Designing a minibinder for a DUF1844 domain-containing protein

The target is a DUF1844 domain-containing protein from unclassified Candidatus Omnitrophota.

Target sequence: MVEETGLPEPTFAAFLSSLSMQAMMALGELPIPGTNQRREDLEQARYLIDTLGLLQQKTQGNLTPEESQFLENALYELRMRYTQRLQASIPPPPGEPRR

Starting binder sequence: SEFFEFMTILAFSGLPFRDVLALVALYASILYPDDPGDPAAQRRAARRALRLAEDVLERGAFGPDPEKRRRARRALRRFIRLARRVLAQ

Backbone model:
């Protein structure tokens, strides 16, 4: 039986996963809760990614190897996606092809 | 939510993080397609999900922890069953 309607058990892994999913949602990669719609909010995405970076800094020396690896991988991948989305939101100069 | 558990299990299984994010996004596309009035969109997501999940299981690029590998494989097989149910409708 899956966990009843209560909140999930608070673990650091679940917390990091939640923040990463919220960042994915703000990047427009996951739907807004309760809807089928995806909406890009790059300011919010930046904030959530920076929050993960702050957590990595503040938890240095206190993470399991798996938690440390998660943060490194998540920050790398989310920052790449953020940069790609940011570049796509800037209109190209006249006469240059869009990518 | 089911996304939290699915992502957490896979993200701590040793799989490449890019694959984890792609699987989570496909899971969301099956459950919450961006056009719920177009069943083709859900089917396309389900076919992509099946291909990626089967490829991940076949490669077996899980980490060394047998318990985490077992949980990740179970989660992927449940995901494959979901995708197959969608395609069978």
């Amino acid at each position: 039986m899956v966990e009843e309607t209560g909140l999930p058990e608070p673990t650091f892994a679940a917390f990091l996963s939640s923040l990463s999913m919220q960042a994915m949602m703000a990047l427009g990669e996951l739907p807004i809760p309760g809807t089928n719609q995806r909406r890009e909010d790059l300011e919010q995405a930046r904030y959530l990614i920076d929050t993960l970076g702050l957590l990595q800094q503040k938890t240095q020396g206190n993470l399991t190897p798996e938690e440390s690896q998660f943060l490194e991988n998540a920050l790398y991948e989310l920052r790449m996606r953020y940069t790609q989305r940011l570049q796509a939101s800037i209109p190209p100069p006249p006469g240059e092809p869009r990518r | 939510s089911e996304f939290f558990e699915f992502m957490t299990i896979l993200a701590f299984s040793g799989l490449p993080f890019r694959d984890v994010l792609a699987l989570v996004a496909l899971y969301a596309s099956i459950l919450y397609p961006d056009d719920p009035g177009d069943p083709a969109a859900q089917r396309r997501a389900a076919r992509r999900a099946l291909r990626l999940a089967e490829d991940v299981l076949e490669r077996g690029a899980f980490g060394p922890d047998p318990e985490k590998r077992r949980r990740a494989r179970r989660a992927l097989r449940r995901f494959i069953r979901l995708a197959r149910r969608v395609l069978a409708q």

All structures and binding effects here are model predictions, and experiments might show something different.

1. In the binder's first helix, M7 rests against target M21. What does the mutation M7→F do? Result: It is expected to enhance affinity, and this design becomes the running best. F7 keeps target M21 and also reaches target S17, S20 and F70. The broad aromatic ring probably covers surface that methionine leaves open.

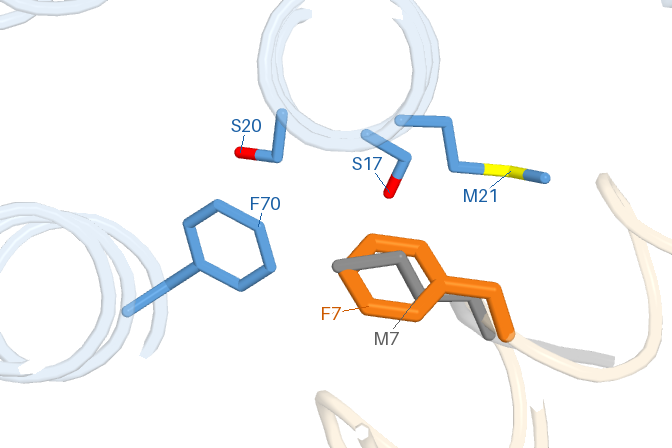
Binder M7→F beside target S17, S20, M21 and F70, with the old side chain gray, the new one orange and target residues blue. Throughout, dashed lines are the polar contacts of just the one model drawn; the discussion ignores those that don't recur across predictions.

2. Binder K68, in the fourth helix, forms a salt bridge with target E66. How does K68→D fare? Result: Computed binding goes down sharply, so the running best stands. D68 has no lasting contact with the target. The likely cause is that an attraction to the glutamate gives way to a like charge.

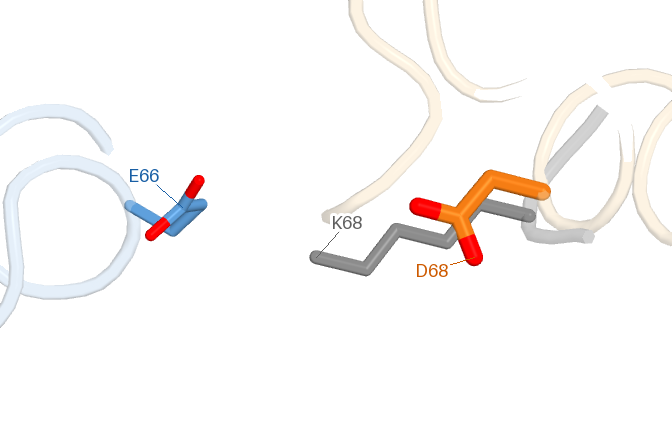
Binder K68→D near target E66.

3. In the binder's second helix, F17 lies against target F70, N73, A74 and E77, while its loop residue Y32 meets target P31 and N36. What follows from F17→Y with Y32→F? Result: The pair is expected to reduce affinity greatly and is dropped. The binder docks differently, with Y17 on target M21, M25 and P33, and F32 on target A13 and F70. Adding one hydroxyl and removing another may upset the original fit, but their effects cannot be separated.

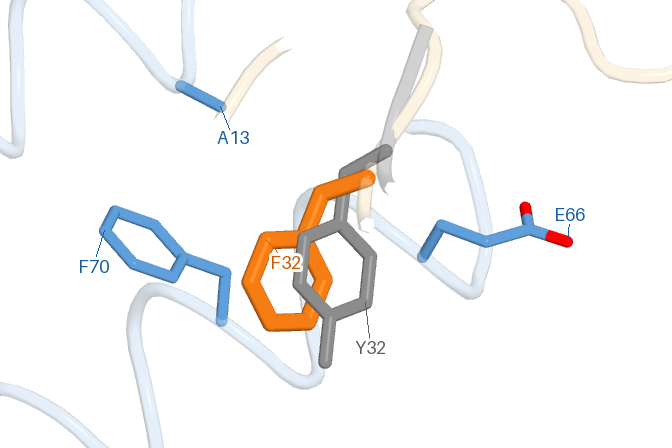
Binder Y32→F with target A13, E66 and F70, the two models superimposed.

4. Binder F17 still sits on target F70, N73, A74 and E77. What about F17→M alone? Result: Computed binding goes up by a wide margin, and M17 joins F7 in the running best. M17 touches the same residues, so its partners alone do not explain the gain. A flexible, unbranched side chain may settle against this target helix more comfortably than a rigid ring. Elsewhere, binder R18 comes against target E77 and binder V24 against target M21, while binder F3 loses target M21.

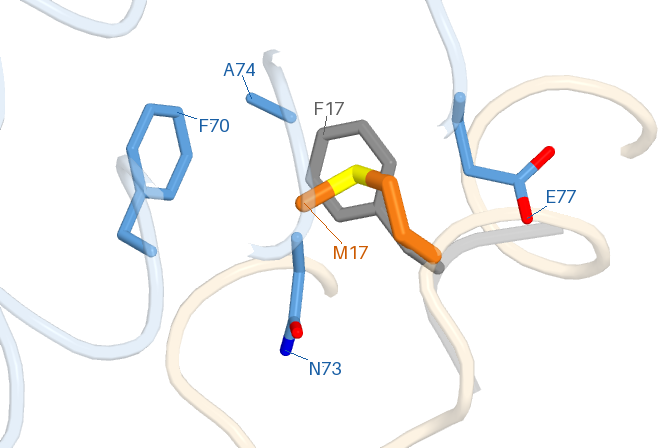
Binder F17→M with target F70, N73, A74 and E77.

5. Binder F7 covers target S17, S20, M21 and F70, and binder V24, in the second helix, touches target M21 and L30. What is the effect of F7→M with V24→G? Result: A large drop in computed binding rules the pair out, and the binder can no longer be placed reliably on the target. Undoing the first trial's gain probably contributes. Glycine also removes a hydrophobic side chain and tends to weaken helices.

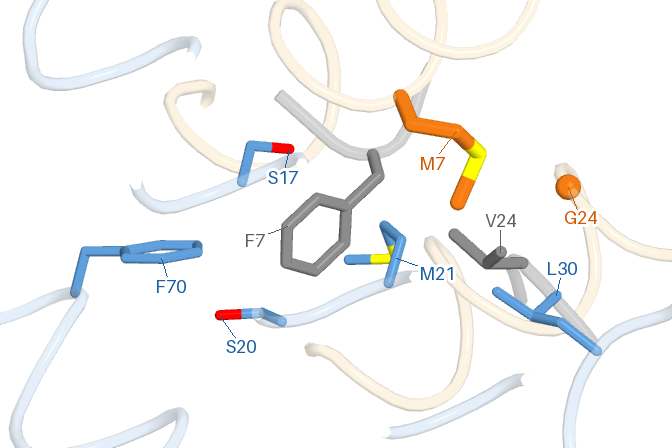
Binder F7→M and V24→G with target S17, S20, M21, L30 and F70.

6. Binder F3, in the first helix, now has no stable partner, while binder L21, in the second, meets target M24 and R81. How do F3→L and L21→M perform together? Result: They are expected to enhance affinity, and both enter the running best. L3 only grazes target M21, whereas binder M21 keeps the leucine's partners and adds target A74, E77 and L78. Binder R18 also gains a backbone hydrogen bond with target R81, and binder V24 shifts onto target M24. Methionine's longer reach is a plausible explanation, though neither mutation is tested alone.

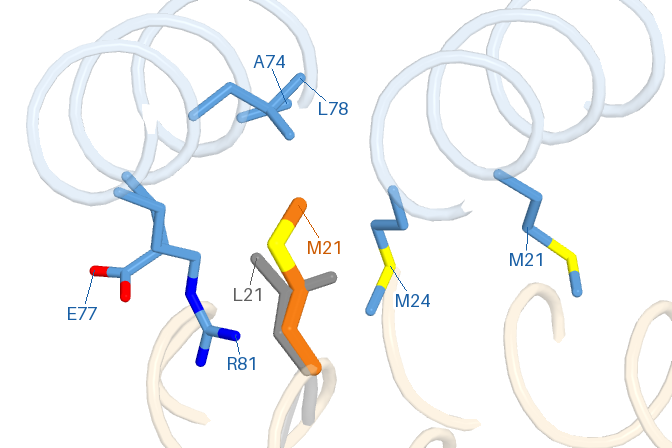
Binder L21→M with target M21, M24, A74, E77, L78 and R81.

7. Binder S29, in the second helix, brushes target R38, and binder P33, in the loop, makes a backbone hydrogen bond with target N36. What happens with S29→Q and P33→R? Result: Computed binding goes down, and neither is kept. Q29 remains marginal, R33 only skims target N36, and binder A28 and Y32 lose their backbone hydrogen bonds with target R38. Proline may hold the loop in the shape these bonds need, although the mutations are not separated.

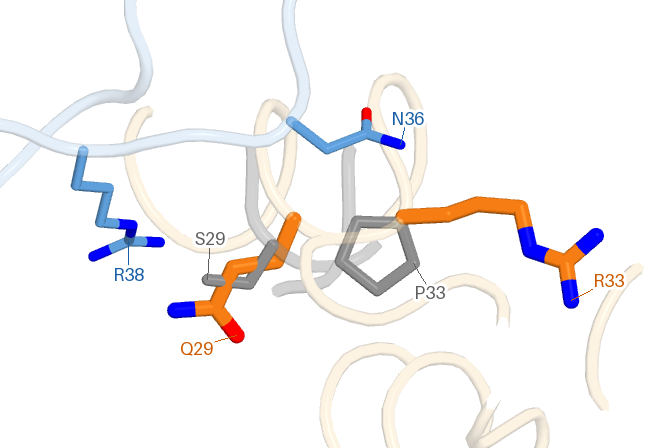
Binder P33→R and S29→Q with target N36 and R38.

8. Binder A22, in the second helix, makes slight contact with target R81. What does A22→R do? Result: Predicted affinity is about the same, so A22 stays. R22 touches target R81 just as lightly, and may be free to point its charge into solvent. Binder R18 and A28 lose backbone hydrogen bonds to the target without evident cost.

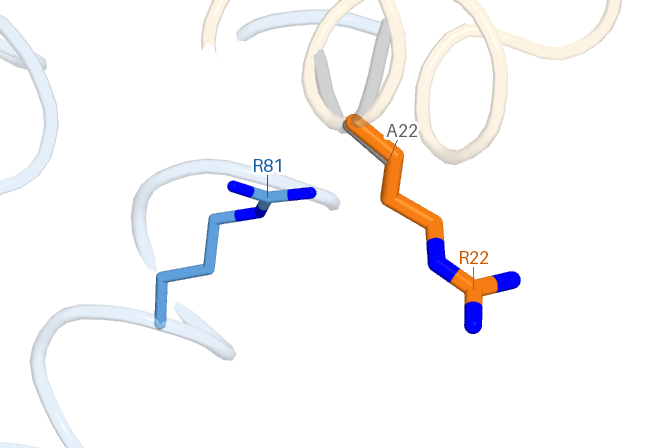
Binder A22→R near target R81.

9. Binder F12, in the first helix, lies against target A13, E66 and F70, and binder K68 now only brushes target E66. How does F12→E with K68→D turn out? Result: This combination is expected to reduce affinity severely and is discarded. The binder adopts another pose, in which E12 touches target P31 and forms a salt bridge with target R38, while D68 has no steady partner. Both mutations would put negative charge near target E66 in the original pose. K68→D is already costly alone, so the share due to F12→E is unknown.

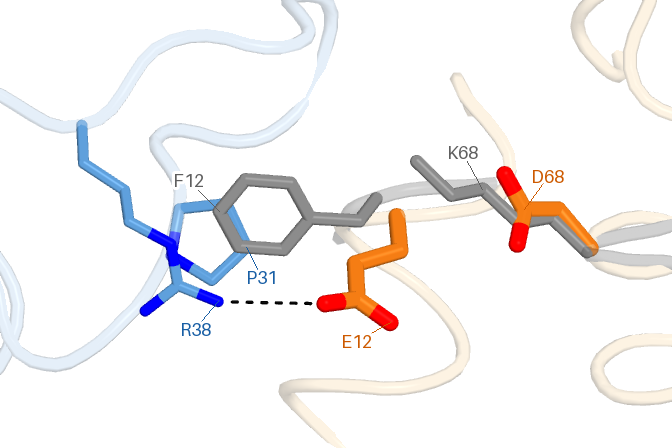
Binder F12→E and K68→D with target P31 and R38, the two models superimposed.

10. Binder M17 contacts target F70, N73, A74 and E77, and binder M21 contacts target M24, A74, E77, L78 and R81. What comes of M17→Y with M21→R? Result: Computed binding goes down steeply, and both methionines stay. Y17 keeps the same partners and adds a hydrogen bond to target S20. R21 forms salt bridges with target E29 and E77, but loses target A74 and L78 and brings its charge close to target R81. The new polar bonds apparently fail to make up for poorer hydrophobic fit and charge repulsion.

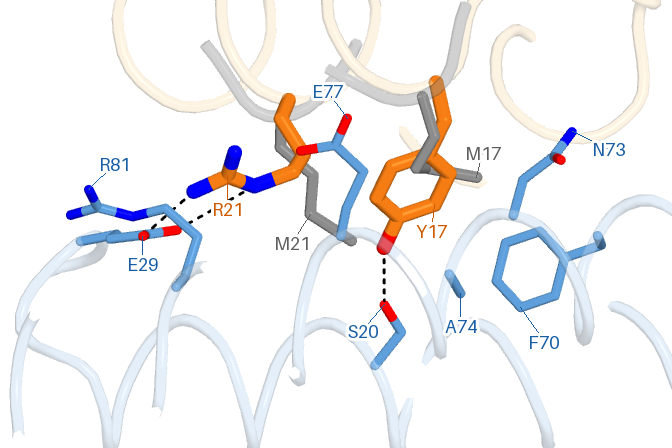
Binder M21→R and M17→Y with target S20, E29, F70, N73, A74, E77 and R81.

11. Binder L3 lightly touches target M21. What is the effect of L3→W? Result: Computed binding hardly moves, and L3 is retained. W3 reaches target P31, and binder K68 regains its salt bridge with target E66. Position 3 probably lies at the rim of the interface, where extra bulk adds little.

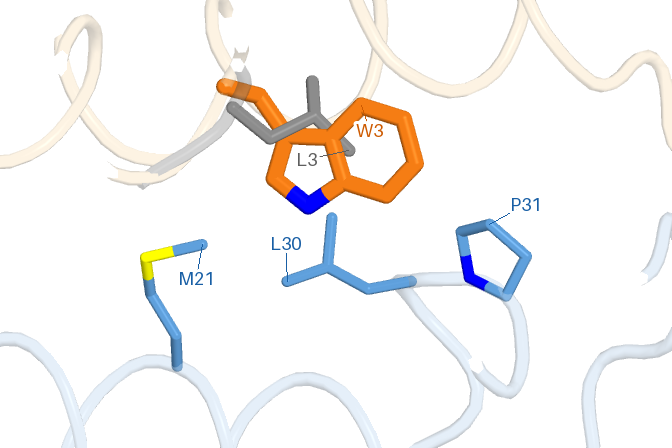
Binder L3→W with target M21, L30 and P31.

12. In the binder's loop, P36 rests on target N36. How does P36→D fare? Result: Expected affinity is essentially unchanged, as is the running best. D36 only grazes target N36, and binder A28 loses its backbone hydrogen bond with target R38. The proline's contact seems to contribute little.

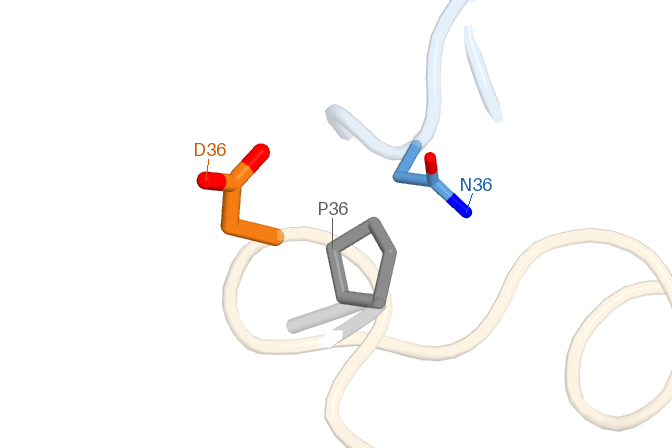
Binder P36→D near target N36, the two models superimposed.

13. Binder A25, in the second helix, skims target E29 and L30. What does A25→V bring? Result: There is no clear change in computed binding, so A25 remains. V25 also approaches target M24 and R81, but all its contacts are faint. There seems to be room for valine without a snug pocket to reward it.

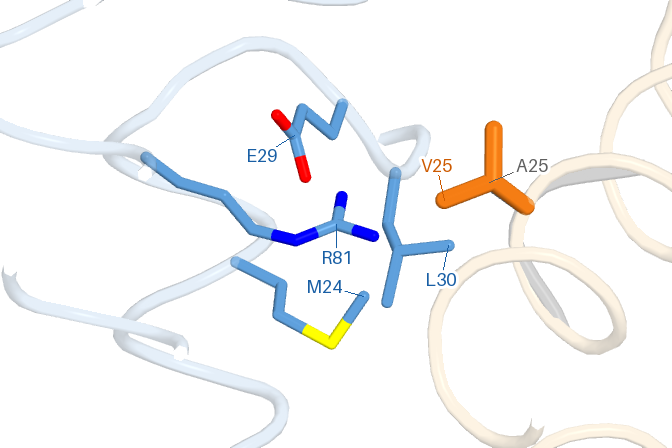
Binder A25→V with target M24, E29, L30 and R81.

14. Binder S29 and K68 make light contact with target R38 and E66, respectively. What happens with S29→Q and K68→R? Result: Predicted affinity holds level, and the pair is not adopted. Q29 stays peripheral, while R68 lies more closely against target E66. Arginine preserves the positive charge, which may be what matters there. The tolerance of Q29 also points toward P33→R as the likelier cause of the loss in trial 7.

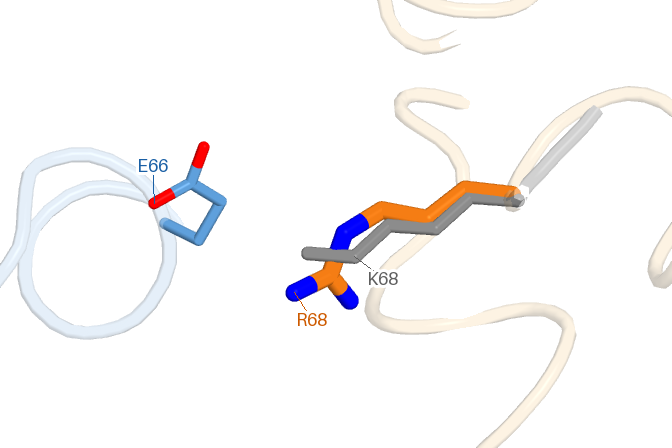
Binder K68→R near target E66.

15. Binder A28, in the second helix, touches target P31, and binder Y32 touches target P31 and N36. Both make backbone hydrogen bonds with target R38. How do A28→I and Y32→V perform? Result: They are expected to reduce affinity substantially and are set aside. I28 meets target L30, P31, P33 and N36, while V32 meets target G34, T35 and N36, making a backbone hydrogen bond with the last. Both bonds to target R38 disappear, and binder F7, M17 and R18 each lose a contact. More bulk at 28 and less at 32 may shift the fit against the target's loop enough to disturb the helices too.

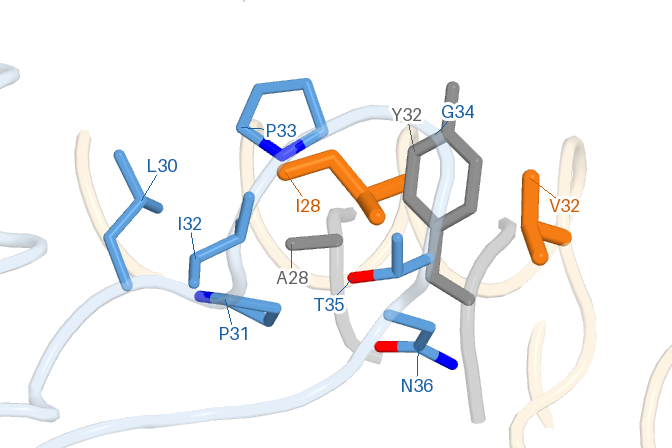
Binder Y32→V and A28→I with target L30, P31, I32, P33, G34, T35 and N36.

16. Binder D34, in the loop, brushes target N36 and R38. What does D34→E do? Result: Computed binding stays much as before, so D34 is kept. E34 lies against target R38, while binder M21 loses target A74. The charge is unchanged, and extra reach probably matters little at this edge.

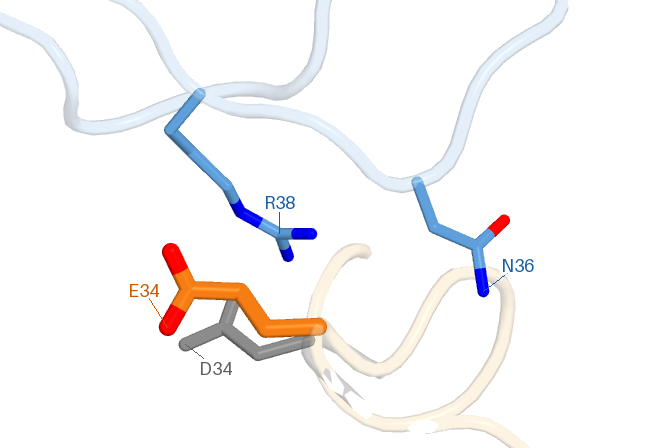
Binder D34→E with target N36 and R38.

17. Binder S29 sits at the fringe of target R38, and binder K68 at the fringe of target E66. What follows from S29→I with K68→N? Result: Computed binding goes down, and the running best stands. I29 still only grazes target R38, and N68 has no stable target contact. Losing the positive charge near target E66 would fit the other trials at position 68, but isoleucine may also contribute.

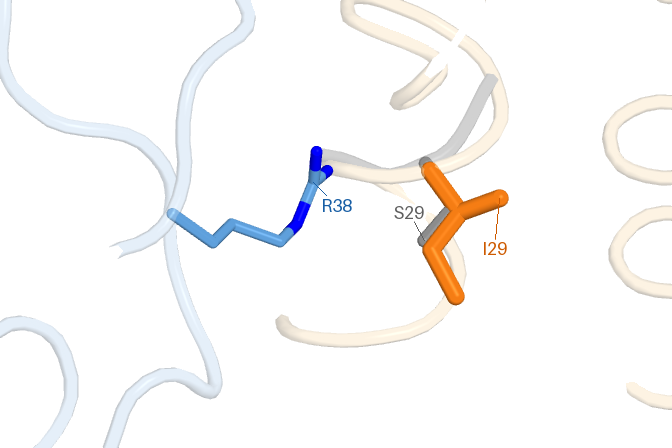
Binder S29→I near target R38.

The best design overall comes from trial 6 and carries F3→L, M7→F, F17→M and L21→M. It is predicted to bind far better than the starting design, with a confidently modelled interface.

Final binder sequence: SELFEFFTILAFSGLPMRDVMALVALYASILYPDDPGDPAAQRRAARRALRLAEDVLERGAFGPDPEKRRRARRALRRFIRLARRVLAQ

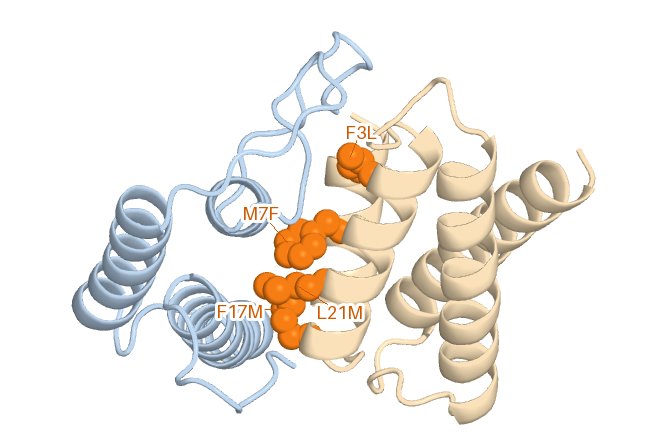
The final complex, with the target pale blue, the binder pale orange and side chains that differ from the start as orange spheres.

For this target, the predictions favor a largely hydrophobic face on the binder's first two helices. Position 7 suits an aromatic ring spanning target S17, S20, M21 and F70. Position 17 suits flexible methionine against target F70, N73, A74 and E77. Methionine also appears suitable at 21, reaching target M24 and L78, though that evidence comes from paired mutations. Binder F4, A11, F12 and V24 complete this face, supported by a hydrogen bond from binder T8 to target S17 and a backbone bond from binder R18 to target R81.

Around that core, the predictions favor keeping binder A28, Y32 and P33 against the target loop at P31, N36 and R38, and a positive side chain at binder position 68 near target E66. Binder positions 3, 22, 25, 34 and 36 accept the substitutions tried without gain. The clearest thing to avoid is negative charge at 68. Paired mutations also caution against an acid at 12, tyrosine at 17, arginine at 21, glycine at 24 and reshaping the binder's contact with the target loop, even when new hydrogen bonds or salt bridges appear.